Interviewer: The target is 8-oxo-dGTP diphosphatase from the Parcubacteria group: MTNKLSYIGTKAIICDGDKILITQEPLTFIGGGKWELPGGKLSEGEEQTPLEESLRREIEEELGKNIRVKIENVVDIVRRPWNKPGAQANLVFLATFRCTYISGDITLSDENHAFAWVTKDELKNYEFISGYLPVLENFFEKTK

The starting antibody Fv, numbered sequentially along each chain, is: VH: QVQLVQSGAEVKKPGESVKVSCKASGYTFTDYAIHWVRQAPGQGLEWMGWIIPYNGETQYNEKFKGRVTITADKSTSTAYMELSSLRSEDTAVYYCARSKSYMDYWGQGTTVTVSS VL: DIQMTQSPSSLSASVGDRVTITCKASQNIHQVLAWYQQKPGKAPKLLISSASTLQSGVPSRFSGSGSGTDFTLTISSLQPEDFATYFCQQSFPTRWTFGQGTKVEIK

The two are predicted to dock like this:
Amino acid sequence: MTNKLSYIGTKAIICDGDKILITQEPLTFIGGGKWELPGGKLSEGEEQTPLEESLRREIEEELGKNIRVKIENVVDIVRRPWNKPGAQANLVFLATFRCTYISGDITLSDENHAFAWVTKDELKNYEFISGYLPVLENFFEKTK
Amino acid sequence: QVQLVQSGAEVKKPGESVKVSCKASGYTFTDYAIHWVRQAPGQGLEWMGWIIPYNGETQYNEKFKGRVTITADKSTSTAYMELSSLRSEDTAVYYCARSKSYMDYWGQGTTVTVSS
Amino acid sequence: DIQMTQSPSSLSASVGDRVTITCKASQNIHQVLAWYQQKPGKAPKLLISSASTLQSGVPSRFSGSGSGTDFTLTISSLQPEDFATYFCQQSFPTRWTFGQGTKVEIK
Repeated sequence: MTNKLSYIGTKAIICDGDKILITQEPLTFIGGGKWELPGGKLSEGEEQTPLEESLRREIEEELGKNIRVKIENVVDIVRRPWNKPGAQANLVFLATFRCTYISGDITLSDENHAFAWVTKDELKNYEFISGYLPVLENFFEKTK
Repeated sequence: QVQLVQSGAEVKKPGESVKVSCKASGYTFTDYAIHWVRQAPGQGLEWMGWIIPYNGETQYNEKFKGRVTITADKSTSTAYMELSSLRSEDTAVYYCARSKSYMDYWGQGTTVTVSS
Repeated sequence: DIQMTQSPSSLSASVGDRVTITCKASQNIHQVLAWYQQKPGKAPKLLISSASTLQSGVPSRFSGSGSGTDFTLTISSLQPEDFATYFCQQSFPTRWTFGQGTKVEIK
């Protein structure tokens, strides 16, 4: 028997009032066309990097240099399958941070197809990658 | 230097089929979707469908469903579009284009003429 | 499917004019809209992605704006090389559609 391997990374629930930011994967990615949160797996060399610093890198890479976000605390974990062919692990754990939008425009990288600011009630209008919706529903429940 | 090079012009009769090729170079073929878009003389652009070469998944415009088949060959980095049961209104220039989220590179176009 | 309606269908303008082309989606597409330029006998060229993101090598006189259902392409000072047909296109969610096109002619 061997230990289970998993990728790890960070995700952001970026809040602006009663709305949060969600992003859509491009058609060519695993989960193509489904919705998720900004963030991603740790990069090579980030084994000892504070998770908040890794998340800040991901936000800049995916949402551009003009958005300003206050990164607060971890509020949950997105735990989901990772089924990309050739991957060394078939699981990913994503430490999910509460964040507050401060200012600035979003400039999406080609890692994302679209973005939307959504309320709790609007979540049901979107098809999410596995694992995200329960985390978001729990987040809104805890913040009532 | 991303390039999409399409096969040459075709003249067809009604009821026949046509298969247009689109050979990609200068990038990793499986990282991008391939779209087919047509343009009848003097008309606008009409999206026909896409294929994701990575896994072979396709999506088609309902207008062409049942007549169009889009395929890809990863070993030759080539996408294909086959349109069957041709009609005179299928006379158009047929383009391939690659995308992640938007069509950033296009082939040169292939003229297909359907006449009796 | 999402319908994309462009206006005007054609226009004539002088070099130096400000040109505005509009595109209306039949439902909310967020910012998932592109603008393409097509010159006679050529394939379309991507100008603007994500409603407002100018592509590399595209002159700064081109700009895009809008979100939701109403979108605008603006050419701030029309140049002779801008004589072309312009198309908007939505890619939300998985079935993609183009507007009818706007032909821009130089007086």

Designer: All structures and binding outcomes here are computational estimates, and none has been measured.

Interviewer: What does the first step, VH p.Tyr54Arg + VH p.Lys100Arg + VL p.His30Glu + VL p.Phe92Pro, do?

Designer: It is expected to hurt badly, so the starting design remains our reference. VH Arg100 gains salt bridges to target Asp110 and Glu111, and VL Glu30 trades packing for a hydrogen bond to target Tyr126. But two aromatic rings disappear: VH Tyr54 from target Pro85, and VL Phe92 from target Gln24 and Trp35. The new polar contacts apparently cannot compensate.

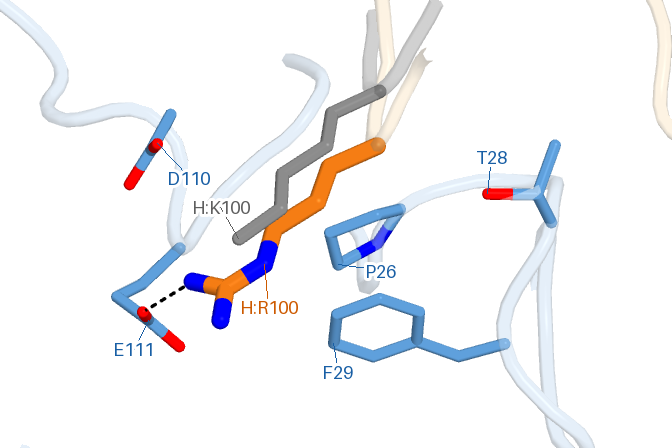
VH p.Lys100Arg is shown near target Phe29, Asp110 and Glu111, with the old side chain gray, the new one orange and target residues blue. Here and below, any dashes link polar atoms that lie close in one sampled model; some don't hold up in repeat predictions, and the text doesn't count them.

Interviewer: How about VH p.Trp50Tyr + VH p.Ser99Val?

Designer: The pair greatly underperforms in silico. VH Trp50 rests against target Leu27 in the reference, while VH Ser99 only grazes target Thr28. The variant cannot be placed reliably, so poorer coverage of that leucine is only a guess.

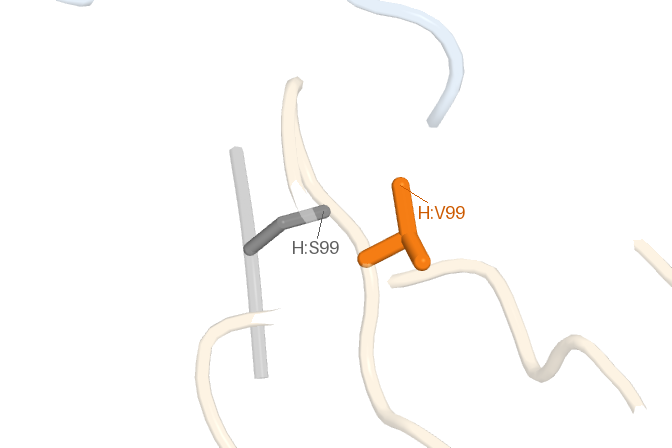
VH p.Ser99Val is shown with no target residue near enough to draw.

Interviewer: And VH p.Tyr32Phe + VH p.Ile52Phe + VL p.Gln31Ser + VL p.Thr94Ile?

Designer: The predicted effect is strongly negative, with no dependable binding geometry. Beforehand, VH Ile52 contacts target Leu27, and VL Gln31 hydrogen-bonds to the backbone of target Phe115. Serine may be too short for that bond, though four simultaneous mutations obscure the cause.

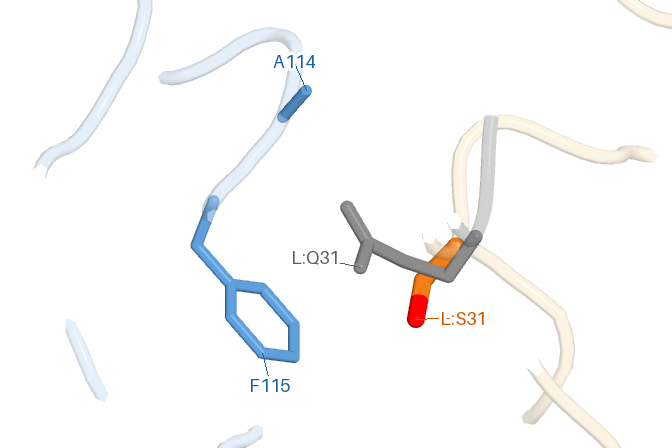
VL p.Gln31Ser appears beside target Ala114 and Phe115.

Interviewer: What happens with VH p.Ile52Trp + VH p.Tyr54His?

Designer: This is predicted to stabilize the complex and becomes the reference. The mutated CDR-H2 residues do not explain it directly, since they give up packing on target Leu27 and Pro85. However, the antibody shifts, bringing VH Trp50 against target Phe29 and VH Glu57 against target Ile30, which may supply the benefit.

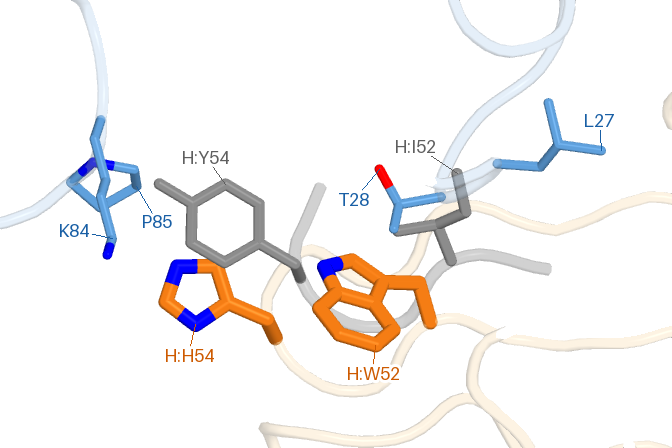
VH p.Ile52Trp + VH p.Tyr54His is drawn with target Leu27, Thr28, Lys84 and Pro85.

Interviewer: From there, what of VH p.Ser101Tyr + VH p.Tyr102Asp + VL p.Phe92Ala + VL p.Thr94Gln?

Designer: It is far inferior by the score, and its placement is uncertain. The step removes the VH Ser101 side chain, whose position hydrogen-bonds to target His113, and the VL Phe92 ring lying on target Trp35. Disturbing both CDR3 loops may cost too much support.

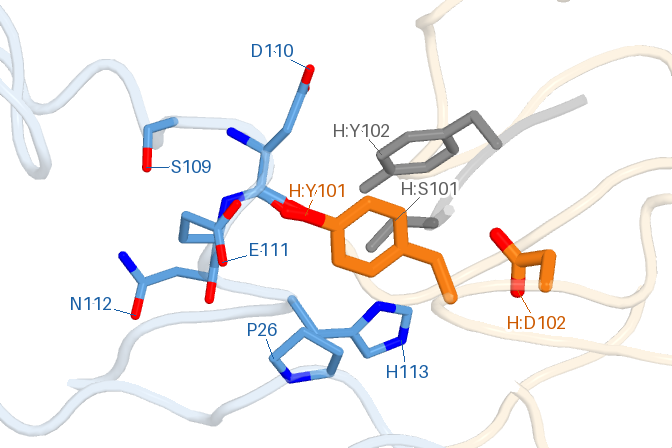
VH p.Ser101Tyr + VH p.Tyr102Asp is shown near target Pro26, Asp110 and His113.

Interviewer: How does VH p.Lys100His + VL p.Gln31Phe fare?

Designer: It is predicted to destabilize the complex severely, and no trustworthy arrangement emerges. Mostly neutral histidine would poorly replace the salt bridge from VH Lys100 to target Asp110. Phenylalanine, meanwhile, lacks the amide of VL Gln31, which bonds to the target Phe115 backbone. Either loss could matter.

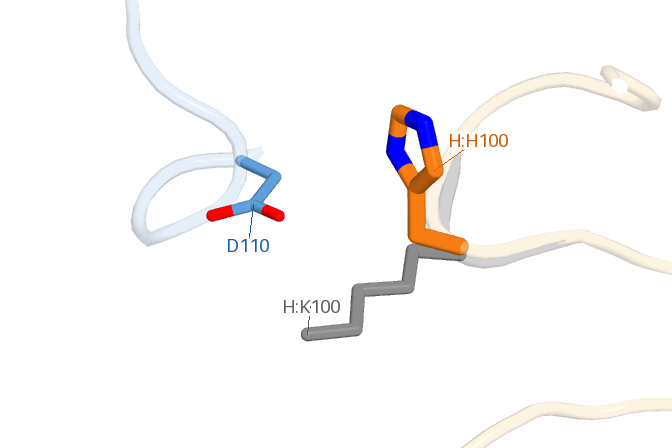
VH p.Lys100His is overlaid on the reference pose beside target Asp110.

Interviewer: What about VH p.Thr58Ile + VL p.Ser91Gly?

Designer: That underperforms in silico. VL Gly91 keeps the backbone hydrogen bond to target His113, but VH Ile58 loses a faint contact with target Ile30. Although VH Trp52 now meets target Thr28, the packing gained earlier on target Phe29 and Ile30 disappears, possibly explaining the decline.

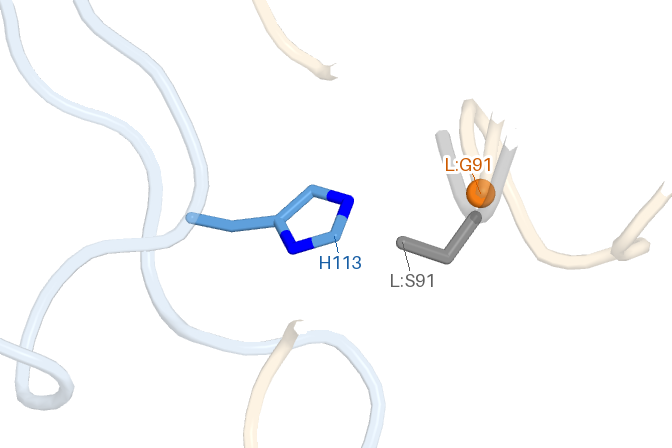
VL p.Ser91Gly appears next to target His113.

Interviewer: And VH p.Thr58Ile + VH p.Lys100Asn + VL p.Thr53Asp + VL p.Ser91Ile?

Designer: These are expected to hurt greatly. Neutral VH Asn100 cannot form a salt bridge with target Asp110, and branched VL Ile91 might fit poorly beside target His113. Without a credible model of the complex, both explanations stay tentative.

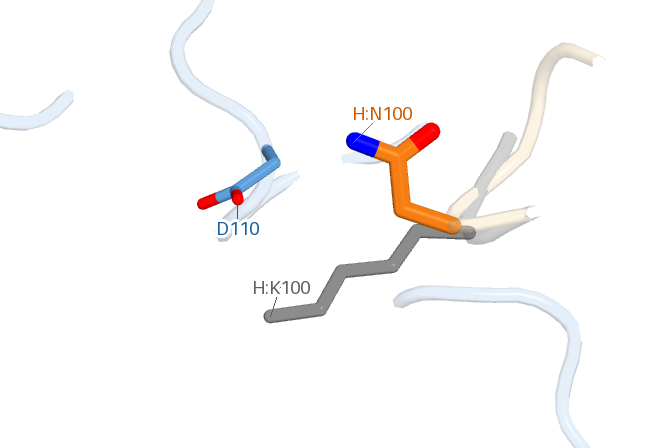
VH p.Lys100Asn is superimposed on the reference pose near target Asp110.

Interviewer: What comes of VH p.Trp52Ile + VH p.Ser101Val + VL p.His30Leu + VL p.Thr94Phe?

Designer: It outperforms the reference in silico, and all four mutations carry forward. The antibody shifts again, returning VH Trp50 and the restored VH Ile52 to target Leu27. Where VL Thr94 met target Gly31, phenylalanine spans target Gln24, Leu27, Gly33 and His113. VH Val101 gives up a hydrogen bond but nestles against target Pro26, Asp110 and His113. VL Leu30 keeps target Trp35 and exchanges target Tyr126 for Ala116.

Broader nonpolar packing plausibly outweighs losing the salt bridge to target Asp110 and the contacts with target Phe29 and Ile30, but no single mutation can take the credit.

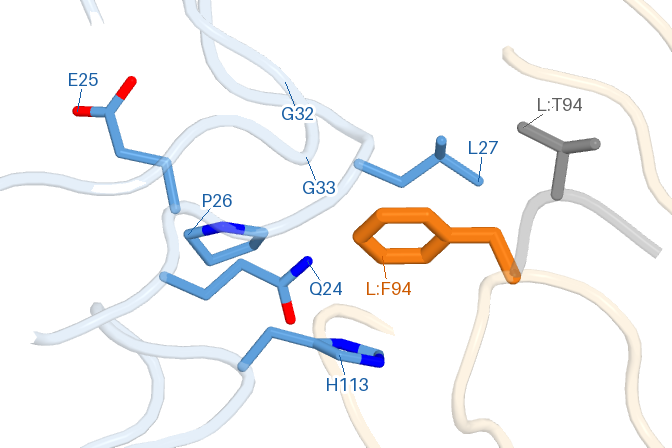
VL p.Thr94Phe is shown among target Gln24, Leu27, Gly33 and His113.

Interviewer: How does VH p.Val101Asn + VL p.Val32Ala compare?

Designer: The predicted effect is negative. VH Asn101 adds hydrogen bonds to target His113 and the Asp110 backbone, but the smaller VL Ala32 no longer reaches target Ala114. Despite some new contacts elsewhere, VH Ile52 leaves target Leu27, and VL Phe92 leaves target Trp35 and Ala114. Since polar groups must shed water to pair up, the new bonds may not repay that lost packing.

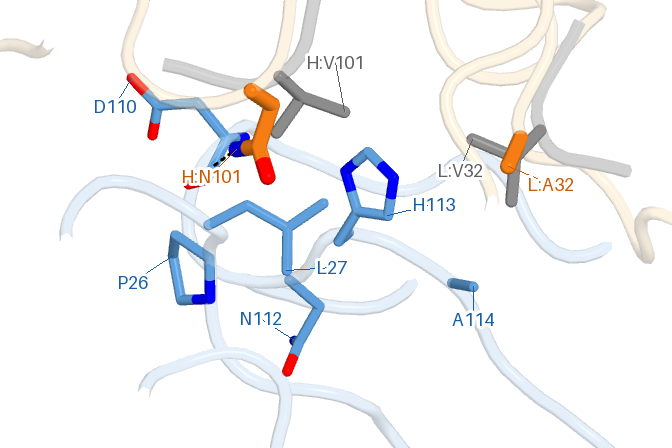
VH p.Val101Asn + VL p.Val32Ala is drawn with target Pro26, Asp110, His113 and Ala114.

Interviewer: What about VH p.Ile52Gln + VH p.Lys100Gln + VL p.Thr53Ile + VL p.Phe94Met?

Designer: By the score, it is far inferior. VL Met94 retains only target Leu27 from the ring's contacts, suggesting that a flexible chain covers this patch poorly. VH Gln52 swaps packing on that leucine for a bond to its backbone. The other two positions stay marginal.

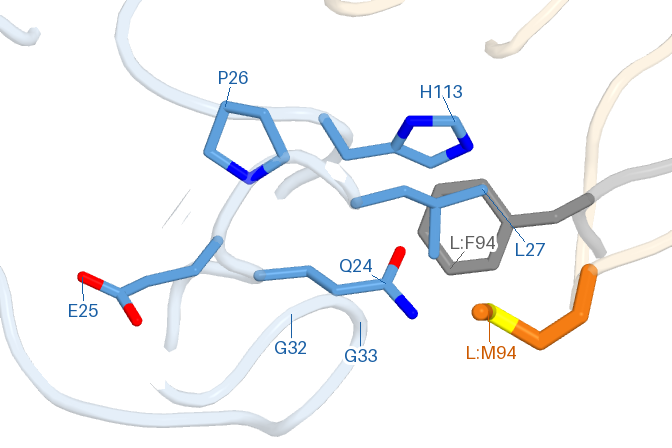
VL p.Phe94Met appears with target Gln24, Leu27, Gly33 and His113.

Interviewer: And VH p.Val101Arg + VL p.Phe92Val?

Designer: This step is expected to hurt. VH Arg101 reaches target Leu108 and bonds to the target backbone at Asn112 and His113, replacing valine's packing. VL Val92 loses target Trp35 and Ala114, probably because it is too short. Again, added hydrogen bonds seem insufficient.

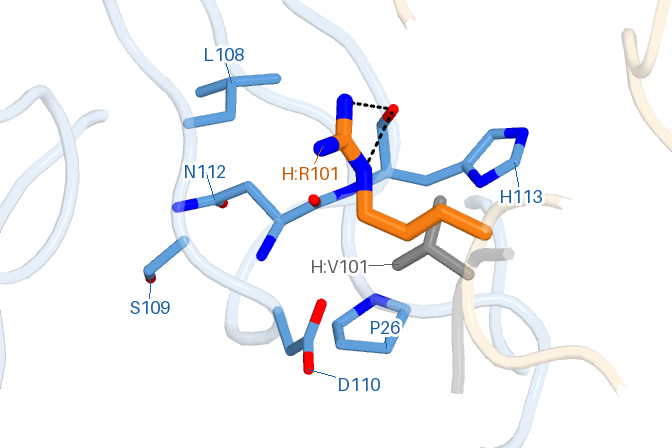
VH p.Val101Arg is shown near target Pro26, Leu108, Asn112 and His113.

Interviewer: What does VH p.Ile52Tyr + VL p.Ser91Arg do?

Designer: It is predicted to destabilize the complex greatly, leaving the antibody's position unresolved. In the reference, VH Ile52 lies on target Leu27 and the VL Ser91 backbone bonds to target His113. Larger side chains might disrupt either approach.

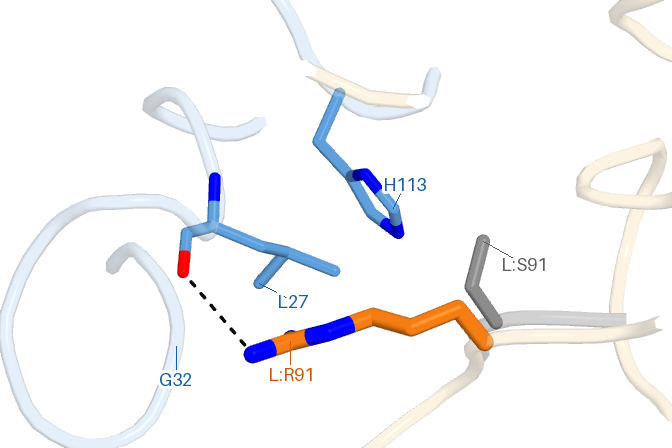
VL p.Ser91Arg is drawn beside target Leu27, Gly32 and His113.

Interviewer: How about VH p.Asp31Tyr + VL p.Phe92Tyr?

Designer: The predicted effect is roughly neutral, so the reference stays. VL Tyr92 preserves the ring's contacts with target Trp35 and Ala114, suggesting room for a hydroxyl. VH Tyr31 merely brushes target Thr28, as aspartate does, and a new contact between VL Thr53 and target Thr107 brings no evident gain.

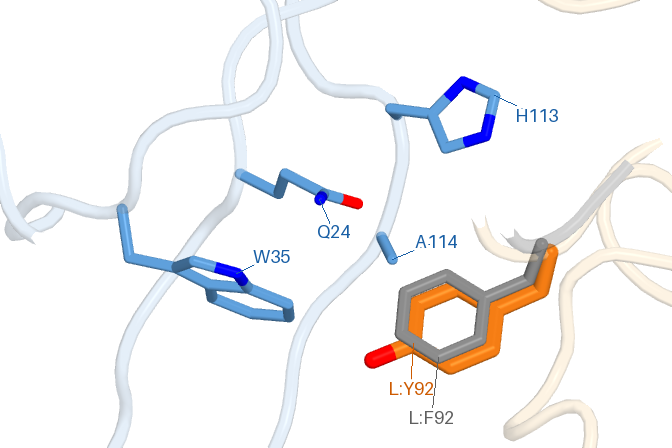
VL p.Phe92Tyr appears among target Gln24, Trp35, His113 and Ala114.

Interviewer: And VL p.Val32Leu + VL p.Ser50Phe?

Designer: Together they underperform badly in silico, with no reliable bound arrangement. VL Val32 already sits against target His113 and Ala114, while VL Ser50 skims target Leu108. Enlarging both could crowd the interface.

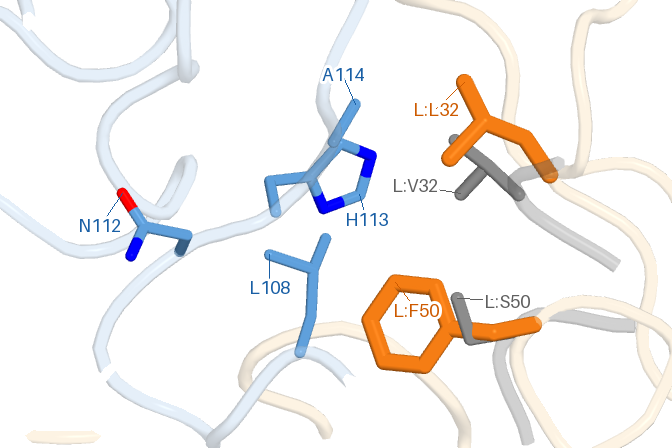
VL p.Val32Leu + VL p.Ser50Phe is shown with target Leu108, His113 and Ala114.

Interviewer: What happens with VL p.Ser50Thr + VL p.Thr53Ser + VL p.Ser91Met + VL p.Phe94Leu?

Designer: The predicted effect is strongly negative. The two CDR-L2 positions contribute little contact before or after, and VL Met91 keeps its backbone bond to target His113. VL Leu94 holds target Leu27 and His113 but loses Gln24 and Gly33, while VH Ile52 slips off target Leu27. This again suggests that the ring matters, without isolating it.

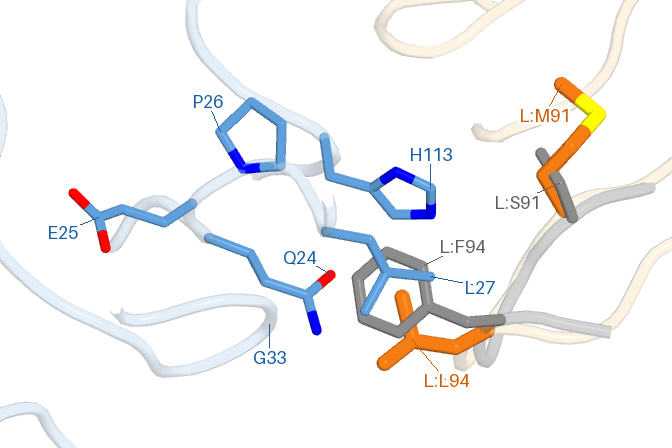
VL p.Phe94Leu + VL p.Ser91Met is drawn near target Gln24, Leu27, Gly33 and His113.

Interviewer: Which design is best overall?

Designer: The one from step nine, which differs from the start by VH p.Tyr54His + VH p.Ser101Val + VL p.His30Leu + VL p.Thr94Phe. It is superior to the start by the score, with moderate confidence in its predicted interface.

Its sequence is: VH: QVQLVQSGAEVKKPGESVKVSCKASGYTFTDYAIHWVRQAPGQGLEWMGWIIPHNGETQYNEKFKGRVTITADKSTSTAYMELSSLRSEDTAVYYCARSKVYMDYWGQGTTVTVSS VL: DIQMTQSPSSLSASVGDRVTITCKASQNILQVLAWYQQKPGKAPKLLISSASTLQSGVPSRFSGSGSGTDFTLTISSLQPEDFATYFCQQSFPFRWTFGQGTKVEIK

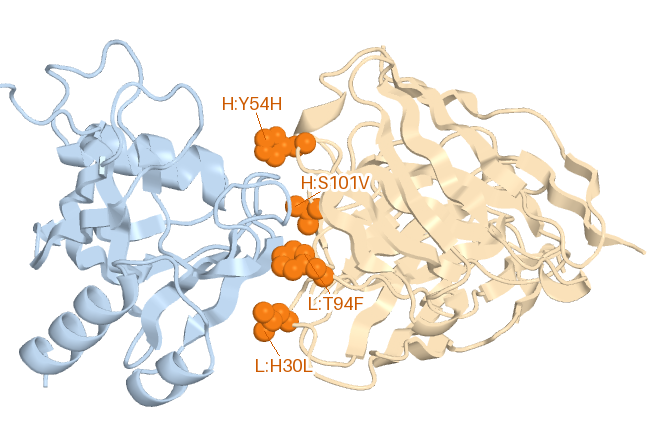
The whole final complex shows the target in pale blue and the binder in pale orange, with side chains that differ from the start as orange spheres.

Interviewer: What does this target want from a binder?

Designer: The predictions favor well-fitted nonpolar packing around target Leu27, His113 and Trp35. In CDR-L3, that means VL Phe94 spanning target Leu27 and His113, and phenylalanine or tyrosine at VL position 92 against target Trp35 and Ala114. VH Trp50 and VH Ile52 cover target Leu27, compact VH Val101 and VL Val32 meet target His113, and VL Leu30 lies against target Trp35 and Ala116.

They also favor keeping VL Gln31 and VL Ser91, with their hydrogen bonds to target Phe115 and His113. Because the mutations come in groups, each preference is an inference. On that basis, avoid removing the CDR-L3 rings, resizing VL Val32 or VL Ser91, or sacrificing packing for extra hydrogen bonds and charges.